# Mutating a minibinder against a bacterial DUF3859 domain-containing protein

The target is a bacterial DUF3859 domain-containing protein.

Target sequence: MKYLHSGYILFCENTERSDDGMLNLQGIFDVFVVKELPFHSSCSWVIGFGTPYERRQYKGTVTIESPDGVEVYRGEFSANDPNDIYKGHHVFKPDITLEKEGMWAVKVTLRNWKDENMWDFERKFWCMLEPTNHPDP

Starting minibinder: MIEERYIMRDYDEDGNLVEVKIEKEGNIATVTFPDGEEVTLNVDARLFFPYIELEGNILTIDIRTSRGRRFRLIFNLRTRSLEVEELS

The two are predicted to dock like this:
Amino acid sequence: MKYLHSGYILFCENTERSDDGMLNLQGIFDVFVVKELPFHSSCSWVIGFGTPYERRQYKGTVTIESPDGVEVYRGEFSANDPNDIYKGHHVFKPDITLEKEGMWAVKVTLRNWKDENMWDFERKFWCMLEPTNHPDP
Amino acid sequence: MIEERYIMRDYDEDGNLVEVKIEKEGNIATVTFPDGEEVTLNVDARLFFPYIELEGNILTIDIRTSRGRRFRLIFNLRTRSLEVEELS
Repeated sequence: MKYLHSGYILFCENTERSDDGMLNLQGIFDVFVVKELPFHSSCSWVIGFGTPYERRQYKGTVTIESPDGVEVYRGEFSANDPNDIYKGHHVFKPDITLEKEGMWAVKVTLRNWKDENMWDFERKFWCMLEPTNHPDP
Repeated sequence: MIEERYIMRDYDEDGNLVEVKIEKEGNIATVTFPDGEEVTLNVDARLFFPYIELEGNILTIDIRTSRGRRFRLIFNLRTRSLEVEELS
């Protein structure tokens, strides 16, 4: 079994692929700073991962949890790309509503062809209301 | 609070499952070996790991320090040895 590269999760306003297949990310951010709650998210989420150089496909599951641990999103995806021997990307726009401030979590599991968990990745992220008329914190 | 967690698994040459965990909080990354021992790494707080590879008992991690220098760390998880190579 070859190896899996580190996973990363990025949030951006948009993505596009160039003619040579390169993924371009536009408007990368790390924190959801919103004017009001609830907030309906329509941004792009990008899961970057290295896949083994094998003919067998890995499968991925992505979940998003609220600060209370409530699952608000679940998606399945293919975790390999035979045209990119060391890289893969899953780009998606989850239809989620961020209902509260706090520390949210996105979790990814990659499973091999025998449905064994080979990689678990979790990233926390903040959702917060935009500061307004506060002269000091 | 742990900001990122990676759990990676591979089978070694004897068919034994090798599992390693890497957790990051701020500038500190902690690698937990299969026997439960830990090693801490000082990393750039803005860095998610751009390269982590597990092949059997060999774990390779690329890190960037807060001063911007890049290193490749190669752990042998069986012998608990570490090789360090600075990347250009």

Every structure and outcome here is a computed prediction, and none has been tested by experiment.

## Round 1: I7T

What I7T produces in the model is unaltered binding. Binder Ile7 makes a backbone-to-backbone hydrogen bond with target Asp120, and threonine keeps it, as one would expect for a bond that uses neither side chain. The starting design remains the parent sequence, the one each new variant is built from and compared with.

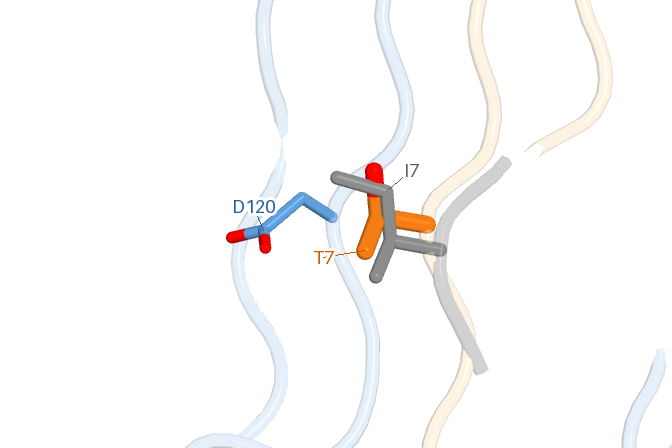
I7T beside target Asp120, with the old side chain in gray, the new one in orange and target residues in blue. These views use one predicted model apiece and draw its polar contacts as dashes; the discussion ignores those that don't recur across predictions.

## Round 2: R5K

R5K probably makes no difference to predicted binding. Binder Arg5 holds target Glu122 through a backbone hydrogen bond and a salt bridge. Lysine keeps only the former, while binder Tyr11 gains contact with target Met118. The salt bridge seems dispensable here, and the parent sequence stays.

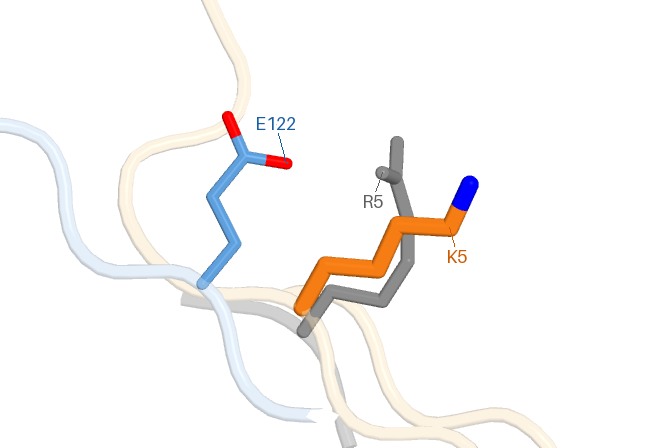
R5K beside target Glu122.

## Round 3: E4P and L17P

Per the model, E4P with L17P probably lowers affinity. Binder Glu4 rests against target Phe121, while binder Leu17 has no consistent target contact. The variant cannot be placed reliably and is dropped. Both positions lie in strands, which proline tends to disrupt, so either mutation could be responsible.

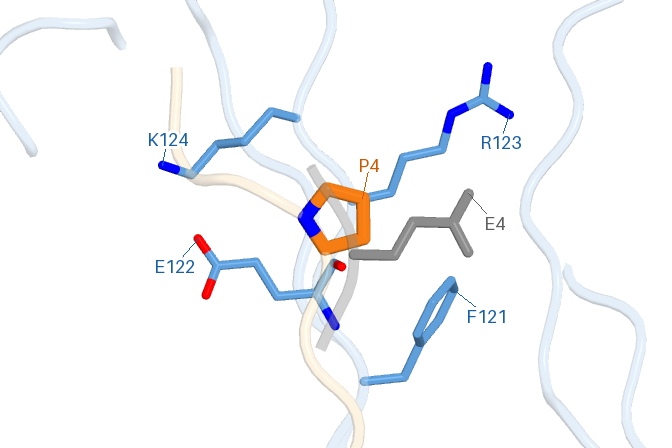
E4P overlaid on the parent's pose, near target Phe121, Glu122, Arg123 and Lys124.

## Round 4: Y6Q

Modelled in complex with the target, the Y6Q variant is seemingly a stronger binder. Tyr6, in the binder's first strand, hydrogen-bonds to the backbone of target Gly7 and leans on Trp119 and Phe121. Glutamine keeps the Gly7 bond and Phe121 contact, touches target Ser6 and adds a hydrogen bond to Trp119.

Its amide may suit this spot because it can serve two polar partners at once. Elsewhere, binder Leu54 gains a backbone bond to target Leu4, though binder Met8 and Arg9 give up some contact. Y6Q joins the parent sequence.

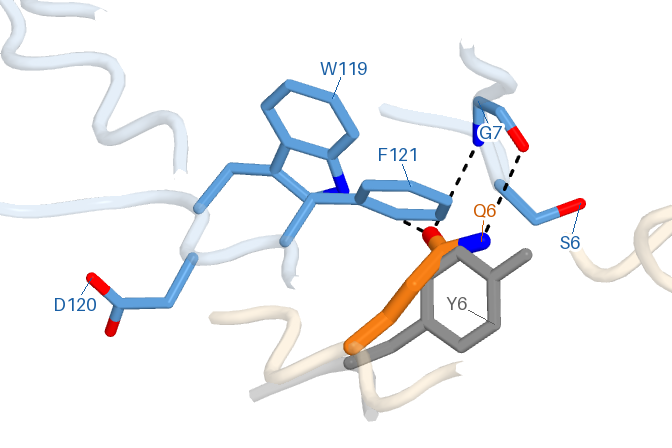
Y6Q among target Ser6, Gly7, Trp119 and Phe121.

## Round 5: F49M and I52V

With F49M and I52V, the binder is expected to bind about as tightly. Both sit in its fifth strand. Position 49 only grazes the target with either side chain, and Val52 keeps isoleucine's hydrogen bonds to target Ser6 while losing the packing there. Neither is adopted in this round.

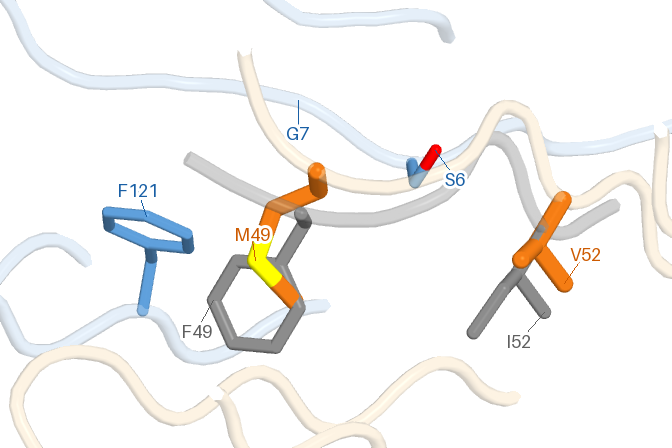
F49M and I52V near target Ser6, Gly7 and Phe121.

## Round 6: E55D

The E55D variant is predicted to perform on par with the parent sequence. Binder Glu55 lies against target Tyr3, whereas the shorter aspartate just brushes target Met1 and Lys2. The Tyr3 contact apparently adds little, and Glu55 stays.

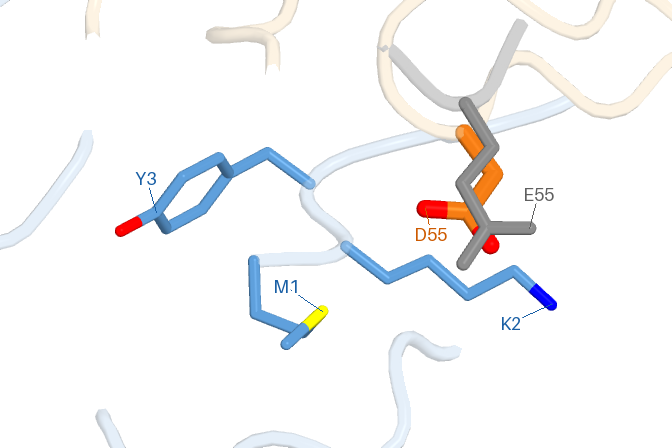
E55D near target Met1, Lys2 and Tyr3.

## Round 7: S66A

What S66A yields is essentially unchanged predicted binding. This binder loop position has no lasting target contact as serine or alanine. Contacts shuffle elsewhere, mostly along the binder's fifth strand, with no net benefit, so the parent sequence stands.

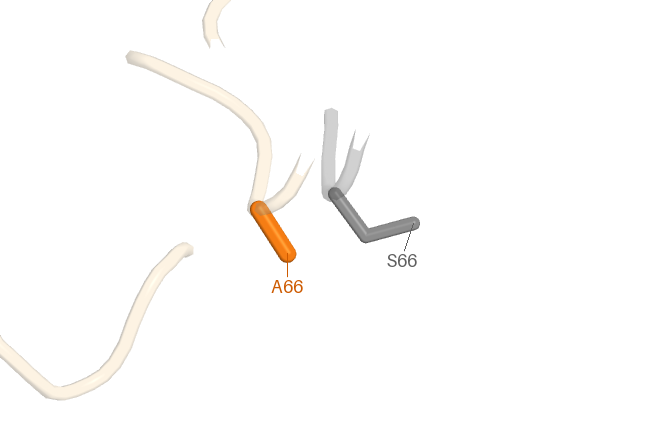
S66A, with no target residue close enough to draw.

## Round 8: V39A and F49M

Together, V39A and F49M probably improve predicted binding by a wide margin. Binder position 39, in the fourth strand, makes no regular target contact before or after. At position 49, phenylalanine only skims target Gly7, but methionine settles against Gly7 and Tyr8. Binder Asp10 also reaches target Leu4 and Met118, and binder Tyr11 bonds through its backbone to target Lys2, while a few other contacts lapse.

A flexible chain may fit here better than a rigid ring, but this round cannot divide the credit. Both mutations carry forward.

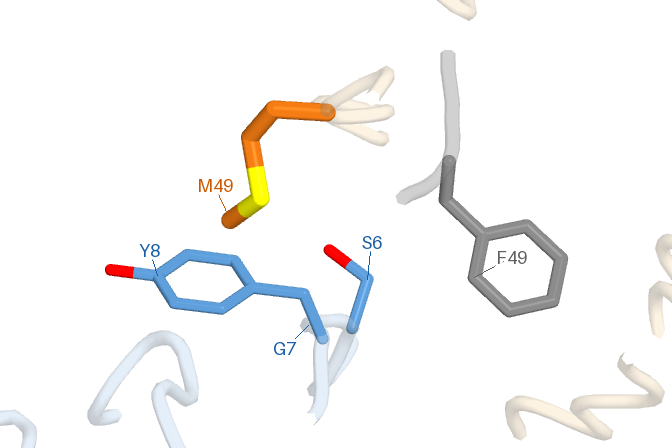
F49M near target Ser6, Gly7 and Tyr8, with the old binder overlaid on the new pose.

## Round 9: E53Q and E55M

Per the model, E53Q with E55M probably reduces affinity. Binder position 53 moves from target Met1 and Tyr3 to His5, and position 55 adds Tyr3 to its Met1 contact. Binder Met8 and Asp10 both lose touch with target Leu4. Those losses, or the removal of two negative charges, may explain the decline. The glutamates stay.

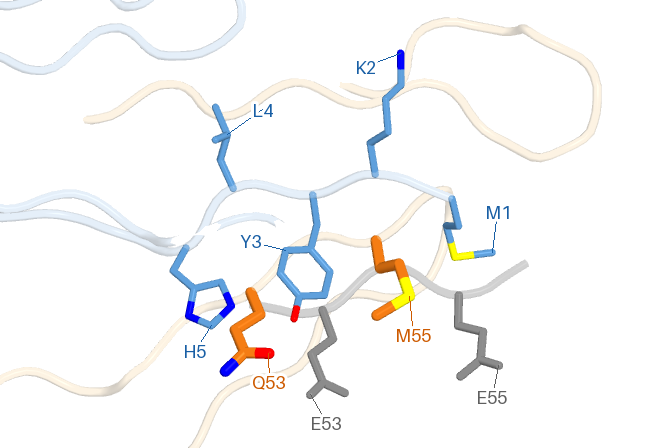
E53Q and E55M along target Met1 to His5, with the old binder overlaid on the new pose.

## Round 10: E4P and Q6Y

The modelled variant with E4P and Q6Y is seemingly a far weaker binder. In the parent, binder Glu4 touches target Phe121 and Arg123, and binder Gln6 bonds to target Gly7 and Trp119. The variant has no trustworthy placement and is discarded. A strand proline and the loss of glutamine's amide are both plausible causes.

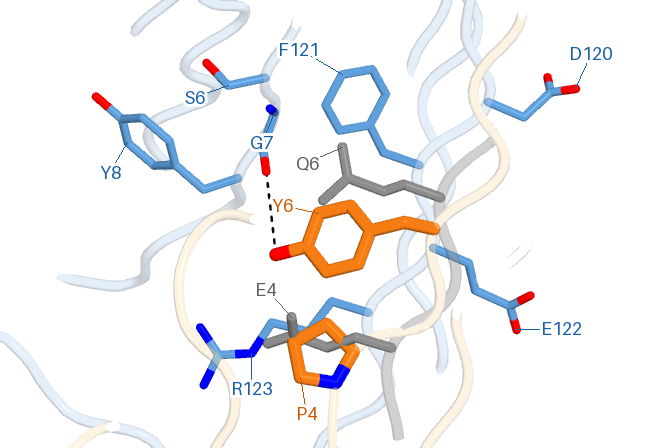
E4P and Q6Y near target Gly7, Phe121 and Arg123.

## Round 11: R9Y

With R9Y, the binder is expected to bind less tightly. Binder Arg9 forms a salt bridge with target Asp120 and a backbone bond with Met118. Tyrosine keeps the backbone bond and touches more of the target, but offers Asp120 only a neutral hydrogen bond. Binder Tyr11 also loses its bond to target Glu116. Charge seems to matter more than bulk here, and Arg9 stays.

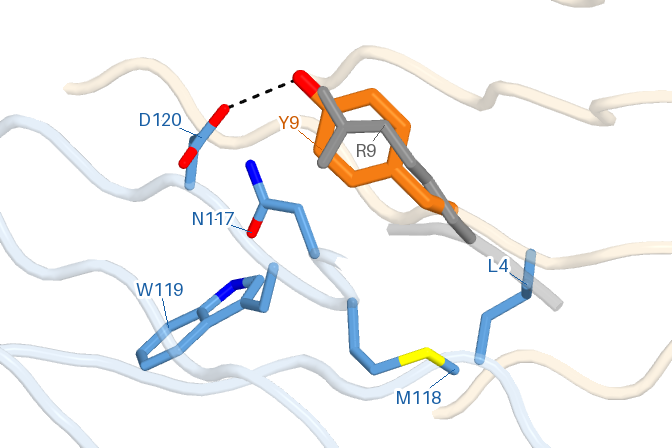
R9Y near target Asn117, Met118, Trp119 and Asp120.

## Round 12: Q6H

The Q6H variant is predicted to perform far worse than the parent sequence. Histidine still hydrogen-bonds to target Trp119 but loses the bond to the Gly7 backbone, and binder Glu4 and Met8 shed contacts. Tyrosine made only the Gly7 bond, so glutamine's advantage may be that it makes both. Gln6 is retained.

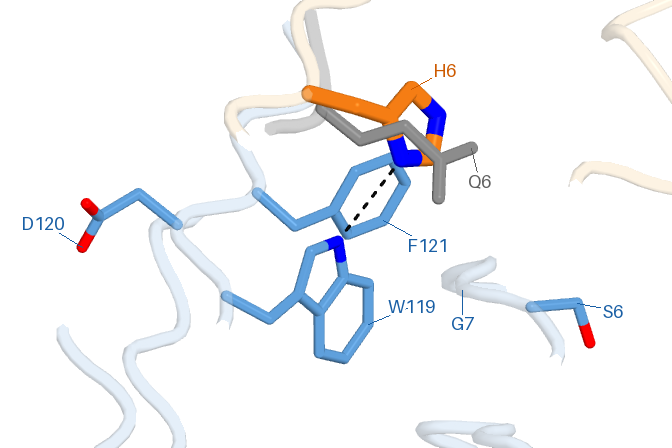
Q6H among target Ser6, Gly7, Trp119 and Phe121.

## Round 13: M49F

What M49F produces in the model is much weaker binding. The restored ring sits on target Tyr8 and Leu10 instead of Gly7 and Tyr8, and binder Met8 and Asp10 come away from target Leu4. This reversal isolates Met49 as important when Ala39 is present, so it stays. Round 5, where F49M came with I52V and brought no gain, suggests its value depends on context.

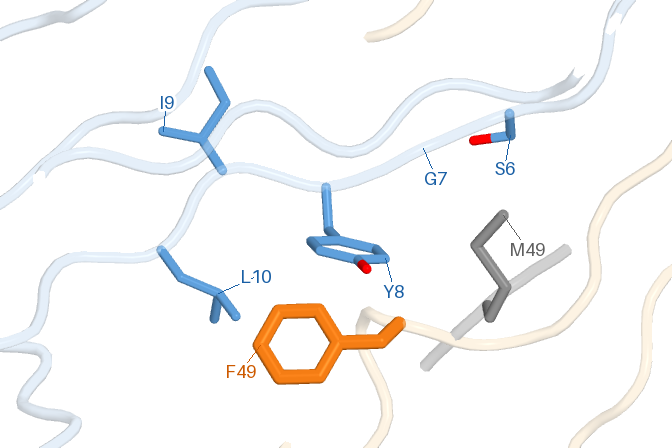
M49F near target Gly7, Tyr8 and Leu10.

## Round 14: I28T and M49F

I28T with M49F probably impairs predicted binding severely. Binder position 28, in the third strand, has no stable target contact either way. Phe49 now rests only on target Leu10, and binder Met8 loses target Leu4, His5 and Ser6. M49F alone is already very costly, so the effect of I28T is unclear. Neither is kept.

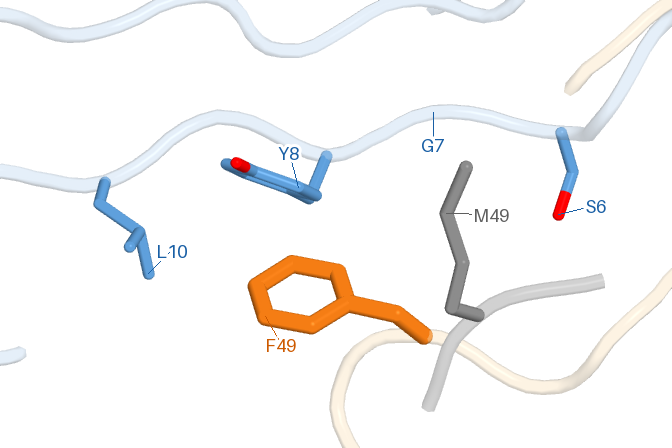
M49F near target Ser6, Gly7, Tyr8 and Leu10.

## Round 15: M8L

Per the model, M8L probably lowers affinity sharply. Binder Met8 stretches across target Leu4, His5 and Ser6, whereas leucine makes only glancing contacts. Binder Gln6 also loses its bond to target Gly7. The shorter, branched side chain seems unable to span this surface, and Met8 stays.

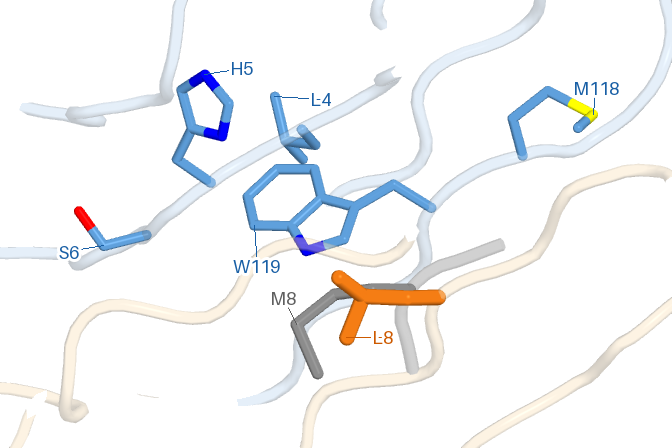
M8L among target Leu4, His5, Ser6, Met118 and Trp119.

## Round 16: I52V

Modelled with the target, the I52V variant is seemingly a stronger binder. Isoleucine and valine both touch target Leu4 and pair with its backbone, so the contacts do not explain the gain. The setting does differ from round 5, when this binder position paired with target Ser6. I52V joins the parent sequence.

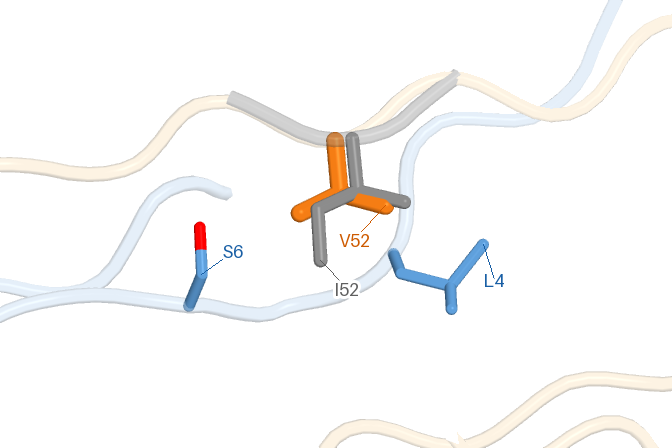
I52V beside target Leu4 and Ser6.

## Round 17: R9M and D12Y

With R9M and D12Y, the binder is expected to bind far less tightly. Methionine cannot make binder Arg9's salt bridge to target Asp120, and tyrosine adds bulk where binder Asp12 only brushes target Lys2. The lost charge would fit round 11, but no dependable complex emerges and either mutation may contribute. Both are dropped.

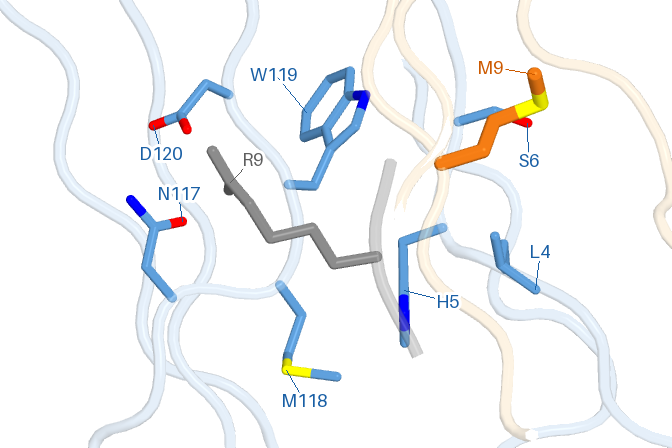
R9M overlaid on the parent's pose, near target Met118, Trp119 and Asp120.

## Round 18: M8L

M8L, now alongside Val52, is predicted to perform far worse than the parent sequence. Binder Met8 touches target Leu4, His5, Ser6 and Trp119, while leucine keeps only His5. The binder shifts, gaining some fifth-strand contacts but losing the links from its Asp10 and Tyr11 to target Lys2. Methionine's reach again seems important, and it stays.

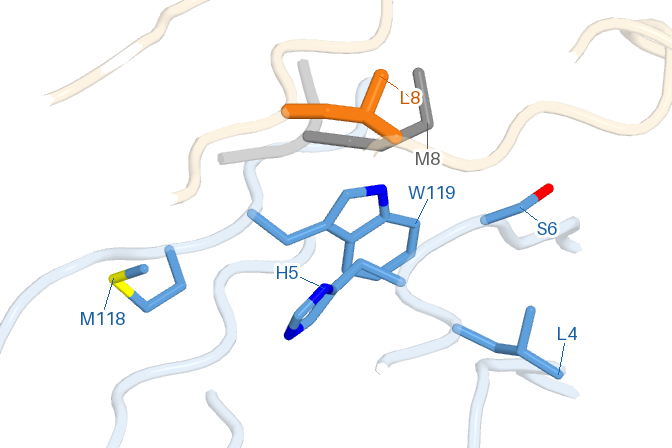
M8L near target Leu4, His5, Ser6, Met118 and Trp119.

## The final design

The best design comes from round 16 and carries Y6Q, V39A, F49M and I52V. It is predicted to bind far better than the start, with a confidently modelled interface.

Final sequence: MIEERQIMRDYDEDGNLVEVKIEKEGNIATVTFPDGEEATLNVDARLFMPYVELEGNILTIDIRTSRGRRFRLIFNLRTRSLEVEELS

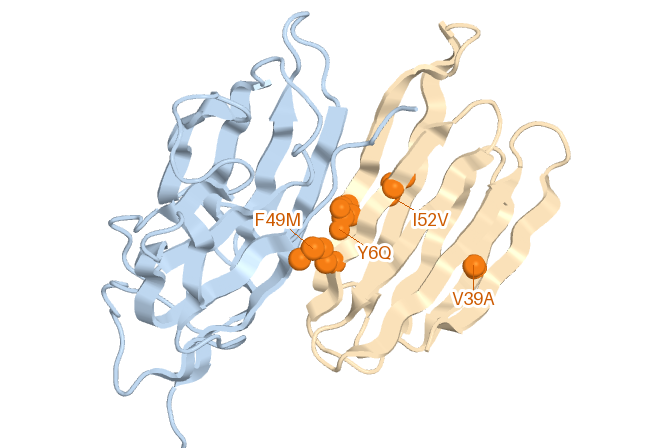
The final complex, with the target in pale blue, the binder in pale orange and the side chains that differ from the start as orange spheres.

## What this target wants

The predictions favor a binder that pairs backbones with two stretches of the target. Binder residues 3, 5, 7 and 9 run along target Lys124, Glu122, Asp120 and Met118, while binder residues 52 and 54 pair with target Leu4 and Lys2.

On that frame, they favor glutamine at binder position 6 to bond with both target Gly7 and Trp119, and a positively charged arginine at 9 opposite target Asp120. Long, flexible methionines suit position 8, across target Leu4 to Ser6, and position 49, against target Tyr8. Valine is preferred at 52 in the final setting, while the separate contribution of binder Ala39 is unresolved. Binder positions 5, 7, 55 and 66 each tolerate the modest substitution tried.

The changes to avoid in the binder are rings at 6, 9 or 49 and leucine at 8. Strand prolines and removing the charges at both 53 and 55 also look unfavorable, though that evidence comes only from paired mutations.